# Antibody Fv substitutions against a bacterial serine O-acetyltransferase

Target, serine O-acetyltransferase (possibly a single domain): MGKNTVFSHKGLGVVIGHDTIIGDNCKILHNVTIGGRAGIRANPIIGDNVLIGAGAILLGDIIIGNNVKIGAGSVVVKDIPNNQVVVGNPAKPIKK

Starting Fv: VH: EVQLVQSGAEVKKPGESLRISCKGSGYIDDINIYEWVRQMPGKGLEWMGDILLTTSETNYSPSFQGHVTISADKSISTAYLQWSSLKASDTAMYYCARLDFINNELYSYWGQGTLVTVSS VL: DIVMTQTPLSLPVTPGEPASISCKSSQSLLDDDSGDDLLTWYLQKPGQSPQLLIYWESTRVSGVPDRFSGSGSGTDFTLKISRVEAEDVGVYYCQNNYSIPLTFGQGTKLEIK

Predicted starting complex, target first:
């Protein structure tokens, strides 16, 4: 867990796999899931200054770049380059 | 229903300061990116910049960098656009906008606009 | 900065006829990772705030009639209205969502002749 990374609503409903790496200055909203599914391990790597919207799901061995914003309820199953705003299932950039 | 309500029309003189506001409604603990767009009289739309309410992180168009300040007060769901010294060329309609992603669909909300008139 | 060039700037149309608006960008708007073009279309009806019509180049916003369609890729984009109605009058803008500044085209004024 990086420096100054915070959980909104005291991490209510947040589930993070223990192989997850999260950088500095991130904000993770409630009901976010990061990692694998039950019985399946993953090693997600989250960069710095990432905002993860409420109910977002980040699955698999994915790399999230720096300064990424992930919209609420988005499903991220691919790497996201730096400086993107992504939304949807599957998550796709709406603007850069 | 999401509404963006902007502050009222302004009549100013060159050199004066001004702050206009855009107050949003609805759930705001998500990605709340508020954008500011200028429309000079009889002209097209110009992207000025944006702010993420949750972190106060800003982006500026180079054309407006250093001339305007974009800020927010998250506690009242409000974004601001501010000039420290207005020019006559700042006479325009100013819109704020927000994109929401709800139920796997994208929604765009725009304020009603704030008319700023700068003349001696 | 990405320059967005719209043609025509003025588009008089007979009701019930099709309309076509071109938008060209000075750089590709294609996001290689997603395969989507980051191009949006807006309509500003007279006296109103802009409204979003299309995002990701061809995806209509809910509630936008299917007579509106977006097409194109890379640097060349087109908005088509298959049968123009009176309520379609206004100024149409394309916008780059690929890189800051998120520039707009000059606008195309659609009017009934």
């Amino acid at each position: 867990m990086g420096k100054n990374t915070v959980f909104s609503h005291k991490g209510l409903g947040v589930v993070i796999g223990h192989d997850t790496i999260i950088g500095d200055n991130c904000k993770i909203l409630h009901n976010v899931t990061i990692g694998g599914r039950a019985g399946i391990r993953a090693n997600p790597i989250i960069g710095d200054n990432v905002l993860i919207g409420a109910g977002a799901i980040l699955l698999g061995d994915i790399i999230i770049g720096n300064n990424v914003k992930i919209g609420a309820g988005s499903v991220v199953v691919k790497d996201i380059p730096n400086n993107q705003v992504v939304v949807g299932n599957p998550a796709k950039p709406i603007k850069k | 229903e999401v509404q963006l309500v902007q502050s009222g029309a302004e009549v100013k003189k060159p050199g004066e300061s001004l702050r206009i506001s855009c107050k949003g409604s609805g759930y705001i603990d998500d990605i709340n990116i508020y954008e500011w767009v200028r429309q000079m009289p009889g002209k097209g739309l110009e992207w000025m910049g944006d702010i993420l309410l949750t972190t106060s992180e800003t982006n500026y168009s180079p054309s407006f960098q250093g001339h305007v300040t974009i800020s927010a007060d998250k506690s009242i769901s409000t974004a601001y656009l501010q000039w420290s010294s207005l020019k006559a060329s700042d006479t325009a309609m100013y819109y704020c906008a927000r994109l929401d992603f709800i139920n796997n669909e994208l929604y765009s909300y725009w304020g009603q606009g704030t008319l700023v008139t700068v003349s001696s | 900065d990405i320059v967005m060039t719209q043609t025509p700037l003025s588009l008089p149309v007979t009701p019930g006829e099709p309309a076509s608006i071109s938008c060209k960008s000075s750089q590709s708007l294609l996001d290689d990772d997603s395969g989507d073009d980051l191009l949006t279309w807006y309509l500003q009806k007279p006296g109103q705030s802009p409204q979003l019509l299309i995002y990701w180049e061809s995806t209509r916003v809910s509630g936008v009639p299917d007579r509106f369609s977006g097409s194109g890729s890379g640097t060349d984009f087109t908005l088509k209205i298959s049968r123009v109605e009176a309520e379609d009058v206004g100024v149409y803008y394309c916008q780059n969502n690929y890189s800051i500044p998120l520039t707009f085209g000059q606008g195309t004024k659609l009017e009934i002749k």

The site spans strand residues Val85, Val87 and Lys92 through Lys95, and loops bearing Lys27, Leu51, Lys69, Gly71 and Lys96. Unprefixed residues are the target's, while H: and L: mark the binder's heavy and light chains, each numbered sequentially. Every structure and effect reported here is computed rather than measured. Each design is made from, and compared with, the template, meaning the best design so far.

## Design 1: H:Asp52 and L:Phe55

Aspartate goes in place of H:Leu52, which rests against Leu51 and Lys69, and phenylalanine in place of L:Tyr55, which contacts Ile94. The variant's predicted binding outperforms the starting design's, and it becomes the template. H:Asp52 forms a salt bridge with Lys69, while L:Phe55 has no lasting contact. The charge pairing plausibly helps, though neither substitution is tested alone.

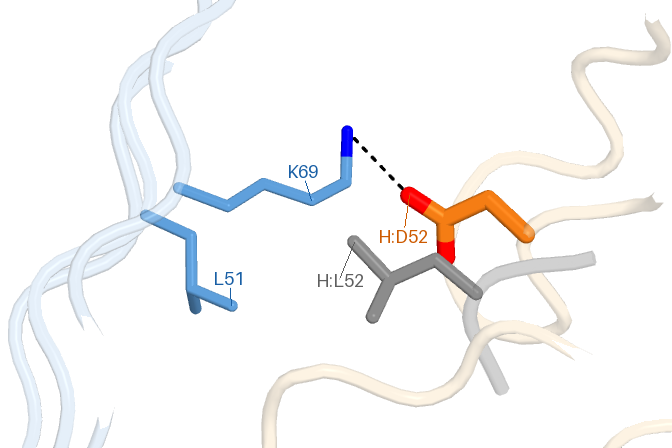
Aspartate in place of H:Leu52 near Leu51 and Lys69, with the old side chain gray, the new one orange and target residues blue. Here and below, any dashes link polar atoms that lie close in one sampled model; the text counts only contacts that most of the models share.

## Design 2: H:Arg31 and L:Tyr55

Arginine goes in place of H:Ile31, which lies against Leu51, Lys69, Ile70, Gly71 and Val85, and tyrosine returns in place of the noncontacting L:Phe55. With both introduced, predicted affinity falls, and the template stays. The complex cannot be modelled reliably, so contacts explain nothing. Arginine is a suspect, since it would bring positive charge to a largely nonpolar patch beside Lys69.

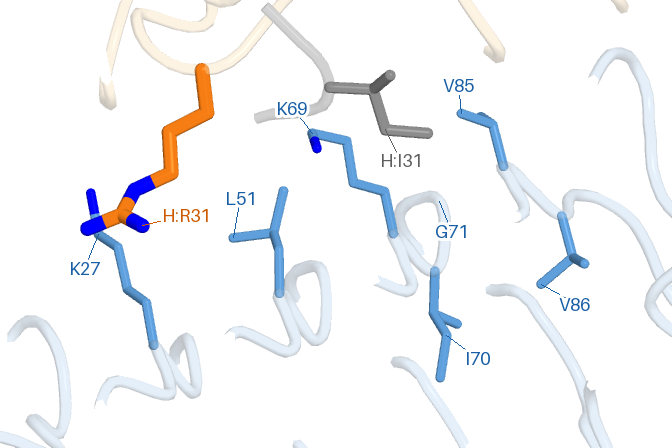
Arginine in place of H:Ile31, laid onto the earlier design's pose near Leu51, Lys69 and Val85.

## Design 3: H:Leu31

Leucine goes in place of H:Ile31, on that same patch. The variant is predicted to preserve affinity and is not adopted. Leucine keeps Lys69, Gly71 and Val85 but loses Leu51 and Ile70, suggesting that aliphatic character matters more than exact branching.

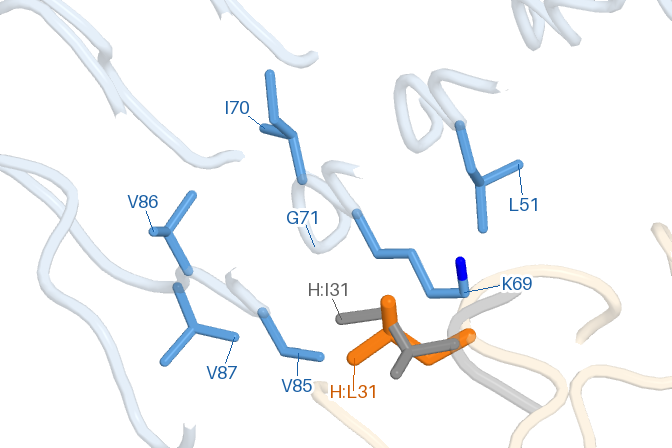
Leucine in place of H:Ile31, with Leu51, Lys69, Gly71 and Val85.

## Design 4: L:Leu31

Leucine goes in place of L:Asp31, which contacts Pro93 and forms a salt bridge with Lys96. Modelled binding parallels the template's, and the template stands. Leucine keeps only Pro93, while small contacts shift elsewhere. The Lys96 bridge appears dispensable, perhaps because water competes for charges at the target's terminus.

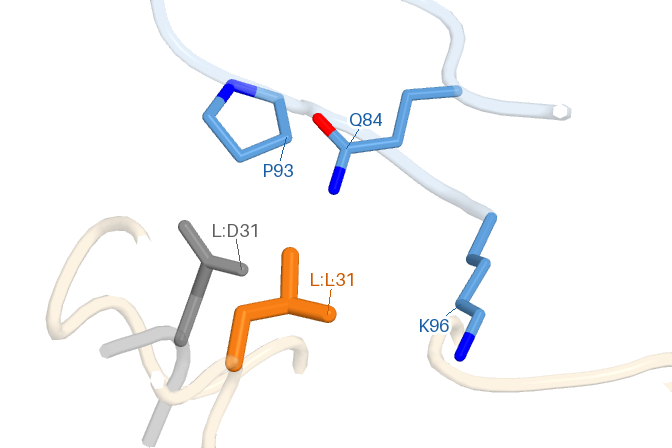
Leucine in place of L:Asp31, with Gln84, Pro93 and Lys96.

## Design 5: H:Gln99 and H:Lys106

Glutamine goes in place of H:Leu99, which grazes Ile94, and lysine in place of H:Leu106, which sits against it. With these introduced, computed affinity drops, and both are discarded. H:Lys106 still meets Ile94, but H:Gln99 makes no stable contact, H:Glu35 loses its salt bridge to Lys95, and H:Ile31 leaves Ile70 and Gly71. Polar groups probably suit the surroundings of Ile94 poorly, though either substitution could be responsible.

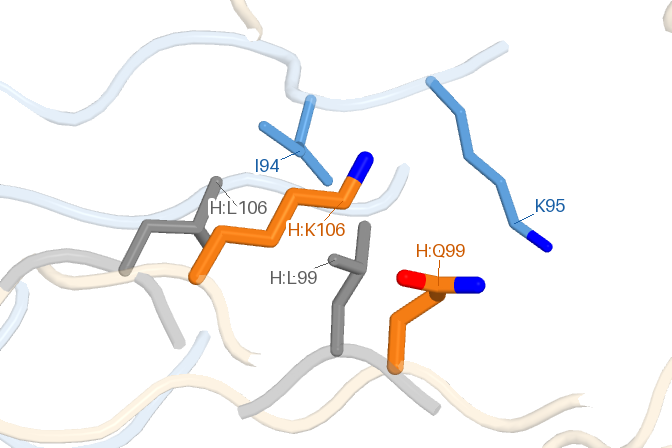
Lysine in place of H:Leu106 and glutamine in place of H:Leu99, with Ile94 and Lys95.

## Design 6: H:Trp101 and L:Gln100

Tryptophan goes in place of H:Phe101, which covers Val87 and Gly88, and glutamine in place of L:Ile100, which only brushes Lys96. The variant is predicted to be strongly affinity-enhancing and becomes the template. H:Trp101 extends its coverage to Gly71, L:Gln100 remains marginal, and L:Asp33 gains a backbone-mediated hydrogen bond to Lys78. Glycines leave backbone open to a broad ring, making tryptophan the likelier contributor, although it is not isolated.

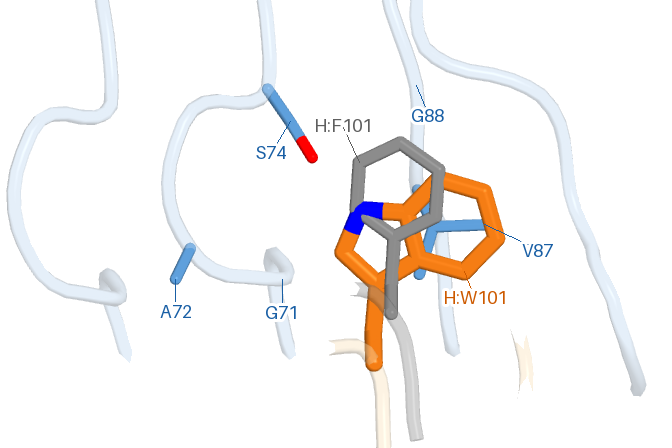
Tryptophan in place of H:Phe101, with Gly71, Ala72, Val87 and Gly88.

## Design 7: H:Asp54

Aspartate goes in place of H:Thr54, which just reaches Lys27. The variant outperforms the template in predicted binding and is carried forward. H:Asp54 forms a salt bridge with Lys69, H:Thr55 meets Asn49, and H:Trp101 gains a hydrogen bond to the Ala72 backbone. A carboxylate likely suits this position because two target lysines lie within reach.

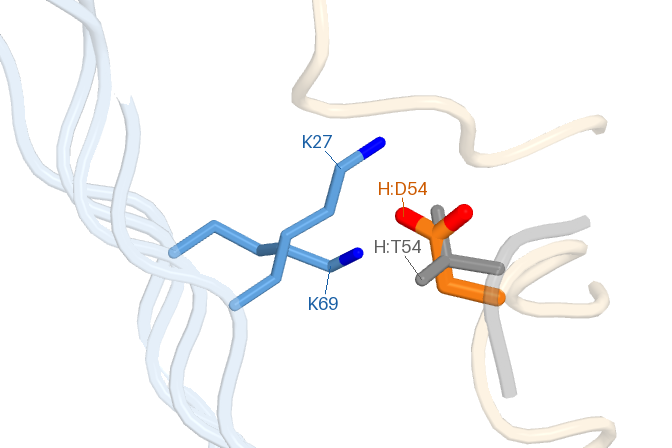
Aspartate in place of H:Thr54, with Lys27 and Lys69.

## Design 8: L:Phe98

Phenylalanine goes in place of L:Tyr98, now only lightly touching Lys96. With it introduced, expected affinity holds steady, and the template is unchanged. Phenylalanine makes the same faint contact, so the hydroxyl seems to contribute little.

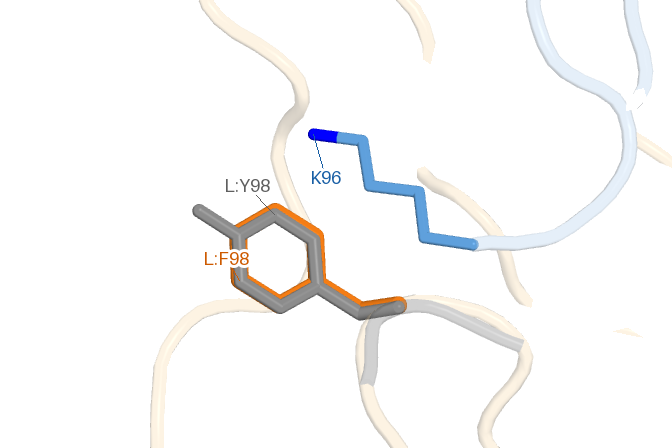
Phenylalanine in place of L:Tyr98, beside Lys96.

## Design 9: H:Arg31 and L:Pro98

Arginine goes in place of H:Ile31, which now contacts Val85 and Lys69, with a backbone-mediated hydrogen bond to the latter, and proline in place of the peripheral L:Tyr98. The pair is predicted to lower affinity and is dropped. H:Arg31 meets Lys69, Val85 and Ile94, while L:Pro98 lies along Pro93 through Lys95 and makes a backbone hydrogen bond with Lys96. However, the salt bridges from H:Asp30 to Lys27 and H:Glu35 to Lys95 disappear. Arginine again looks ill-suited, but proline could also distort its loop.

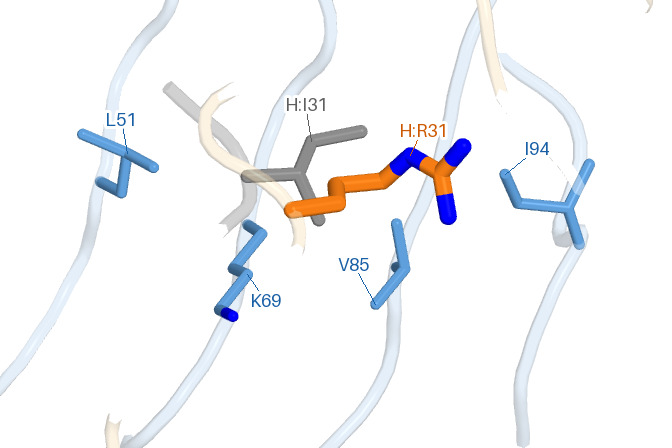
Arginine in place of H:Ile31, with Leu51, Lys69, Val85 and Ile94.

## Design 10: H:Leu31 and H:Gln55

Leucine goes in place of H:Ile31, against Lys69 and Val85, and glutamine in place of H:Thr55, against Asn49. Predicted binding is on a par with the template's, and neither is kept. H:Leu31 retains Val85 and the hydrogen bond to Lys69. H:Gln55 keeps Asn49 and adds a hydrogen bond to the Asn25 backbone, but H:Asp30 loses its Lys27 bridge. These changes may roughly cancel.

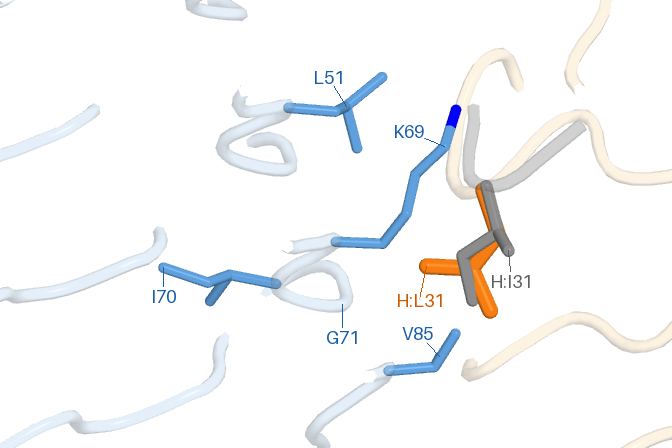
Leucine in place of H:Ile31, with Leu51, Lys69 and Val85.

## Design 11: H:Glu31

Glutamate goes in place of H:Ile31, the partner of Lys69 and Val85. With it introduced, predicted affinity falls steeply, and the template stays. Glutamate merely skims Leu51, H:Asp54 loses its Lys69 bridge, and H:Trp101 loses its hydrogen bond to Ala72. Despite the nearby lysine, this spot seems to need a nonpolar side chain, probably because an unpaired charge is costly to bury.

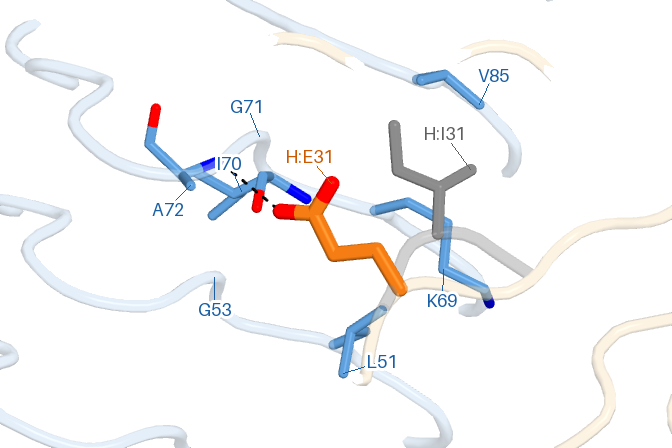
Glutamate in place of H:Ile31, with Leu51, Lys69, Ala72 and Val85.

## Design 12: H:Gly30 and H:Leu33

Glycine goes in place of H:Asp30, which bridges to Lys27 and contacts Leu29 and Leu51, and leucine in place of H:Ile33, which contacts Lys69. The variant is predicted to enhance affinity and becomes the template. H:Gly30 makes little contact and H:Leu33 keeps Lys69. H:Asp29 gains Leu29, H:Ile31 trades Lys69 and Val85 for Leu51, and H:Asp54 gives up its Lys69 bridge. The contacts offer no clear explanation, though glycine may let the loop settle differently.

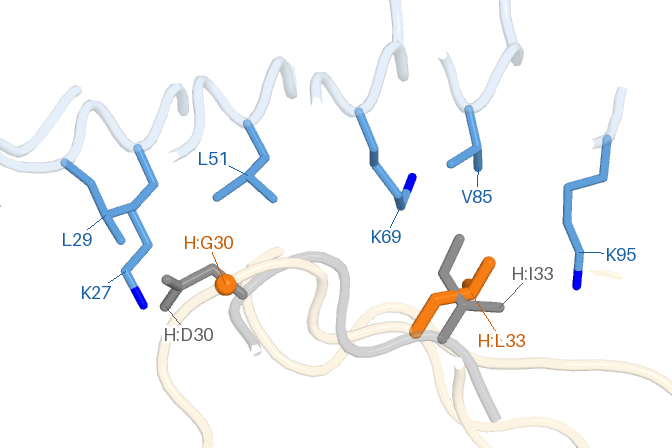
Glycine in place of H:Asp30 and leucine in place of H:Ile33, with Lys27, Leu29, Leu51 and Lys69.

## Design 13: H:Glu106 and L:Phe98

Glutamate goes in place of H:Leu106, now at the fringe of Ile94, and phenylalanine in place of L:Tyr98, at the fringe of Lys96. Modelled binding falls far short of the template's, and both are set aside. H:Glu106 presses against Ile94, while L:Phe98 stays marginal. Because phenylalanine alone is neutral in design 8, glutamate is the probable cause, placing charge against a hydrophobic side chain.

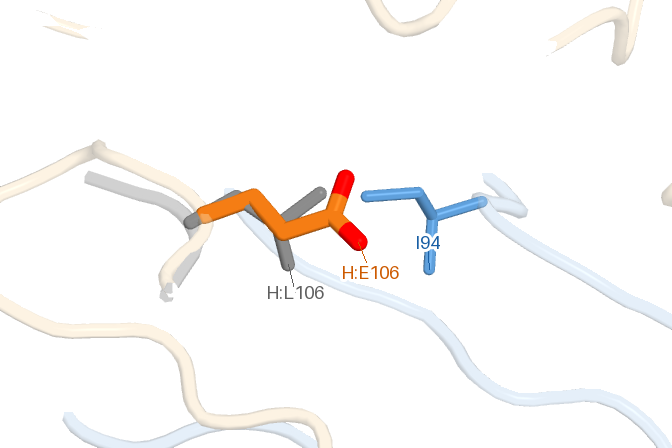
Glutamate in place of H:Leu106, beside Ile94.

## Design 14: H:Leu55 and L:Asp56

Leucine goes in place of H:Thr55, next to Asn49, and aspartate in place of L:Trp56, which covers Val87, Lys92, Pro93 and Ile94 and hydrogen-bonds to the Pro93 backbone. With both introduced, computed affinity drops sharply, and the template stands. H:Leu55 spreads onto Val50, Leu51 and Lys69, but L:Asp56 offers only a salt bridge to Lys92. Losing the indole's broad coverage is the likeliest cause, though the substitutions are not separated.

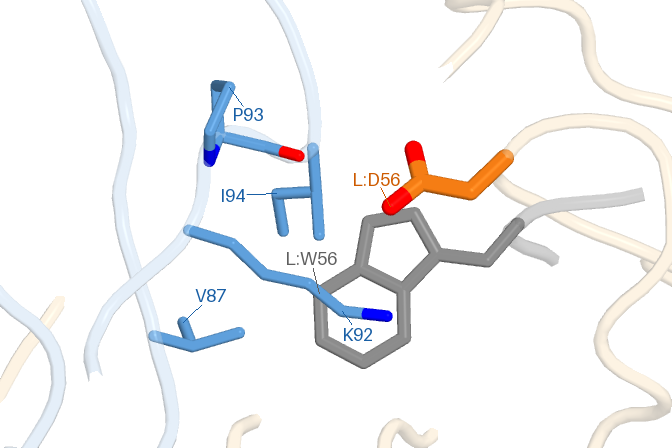
Aspartate in place of L:Trp56, with Val87, Lys92, Pro93 and Ile94.

## Design 15: L:Glu31 and L:Glu38

Glutamate goes in place of both L:Asp31 and L:Leu38, which each contact Pro93 and Lys96, the former with a salt bridge to Lys96. The variant is predicted to be strongly affinity-lowering and is not adopted. Both glutamates touch Pro93, and neither holds Lys96. Since design 4 tolerates losing that bridge, replacing nonpolar L:Leu38 or crowding an already acidic loop may matter more.

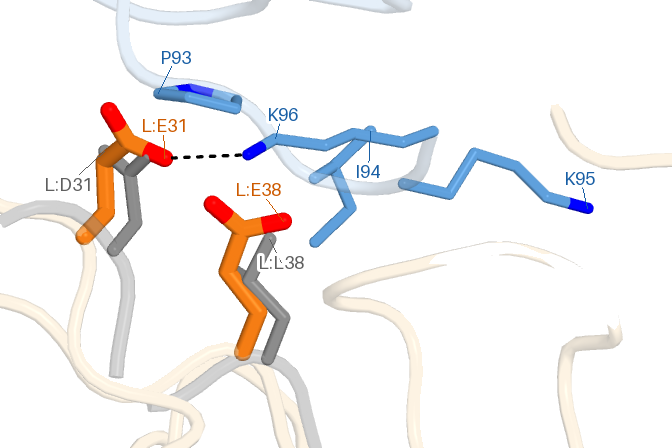
Glutamate in place of L:Asp31 and L:Leu38, with Pro93 through Lys96.

## The resulting Fv

The best overall is design 12: VH: EVQLVQSGAEVKKPGESLRISCKGSGYIDGINLYEWVRQMPGKGLEWMGDIDLDTSETNYSPSFQGHVTISADKSISTAYLQWSSLKASDTAMYYCARLDWINNELYSYWGQGTLVTVSS VL: DIVMTQTPLSLPVTPGEPASISCKSSQSLLDDDSGDDLLTWYLQKPGQSPQLLIFWESTRVSGVPDRFSGSGSGTDFTLKISRVEAEDVGVYYCQNNYSQPLTFGQGTKLEIK

It carries H:Gly30, H:Leu33, H:Asp52, H:Asp54, H:Trp101, L:Phe55 and L:Gln100. Its interface is modelled with confidence, and its predicted binding is far better than the starting design's.

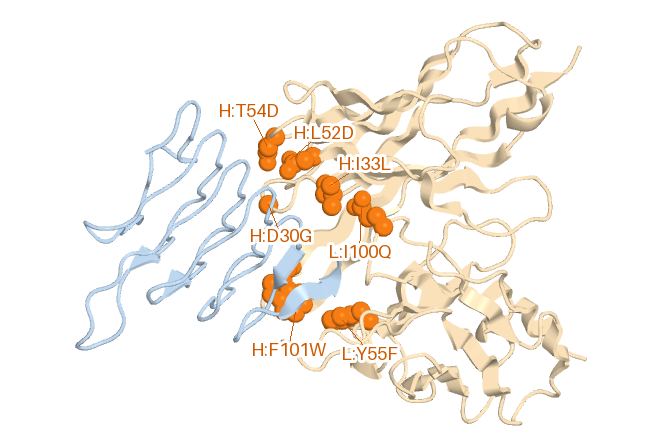
The whole final complex, with the target pale blue, the binder pale orange and side chains that differ from the start as orange spheres.

## What this target wants from a binder

The predictions favor large aromatics on the open nonpolar surface: H:Trp101 over Gly71, Val87 and Gly88, and L:Trp56 over Val87 and Lys92 through Ile94. They favor isoleucine or leucine at heavy position 31 near Leu51, and retaining H:Leu106 near Ile94 and L:Leu38 against Pro93.

Acidic side chains are favored where they can pair with a lysine. In the final model, H:Asp52 pairs with Lys69, H:Asp29 and H:Asp54 with Lys27, H:Glu35 with Lys95, and L:Asp36 with Lys92. The bridge from L:Asp31 to Lys96 appears optional.

The predictions argue against charge of either sign at heavy positions 31 and 106, and against acids at light positions 38 and 56, though only H:Glu31 is tested alone. A nearby lysine does not appear to justify giving up a nonpolar contact at these positions.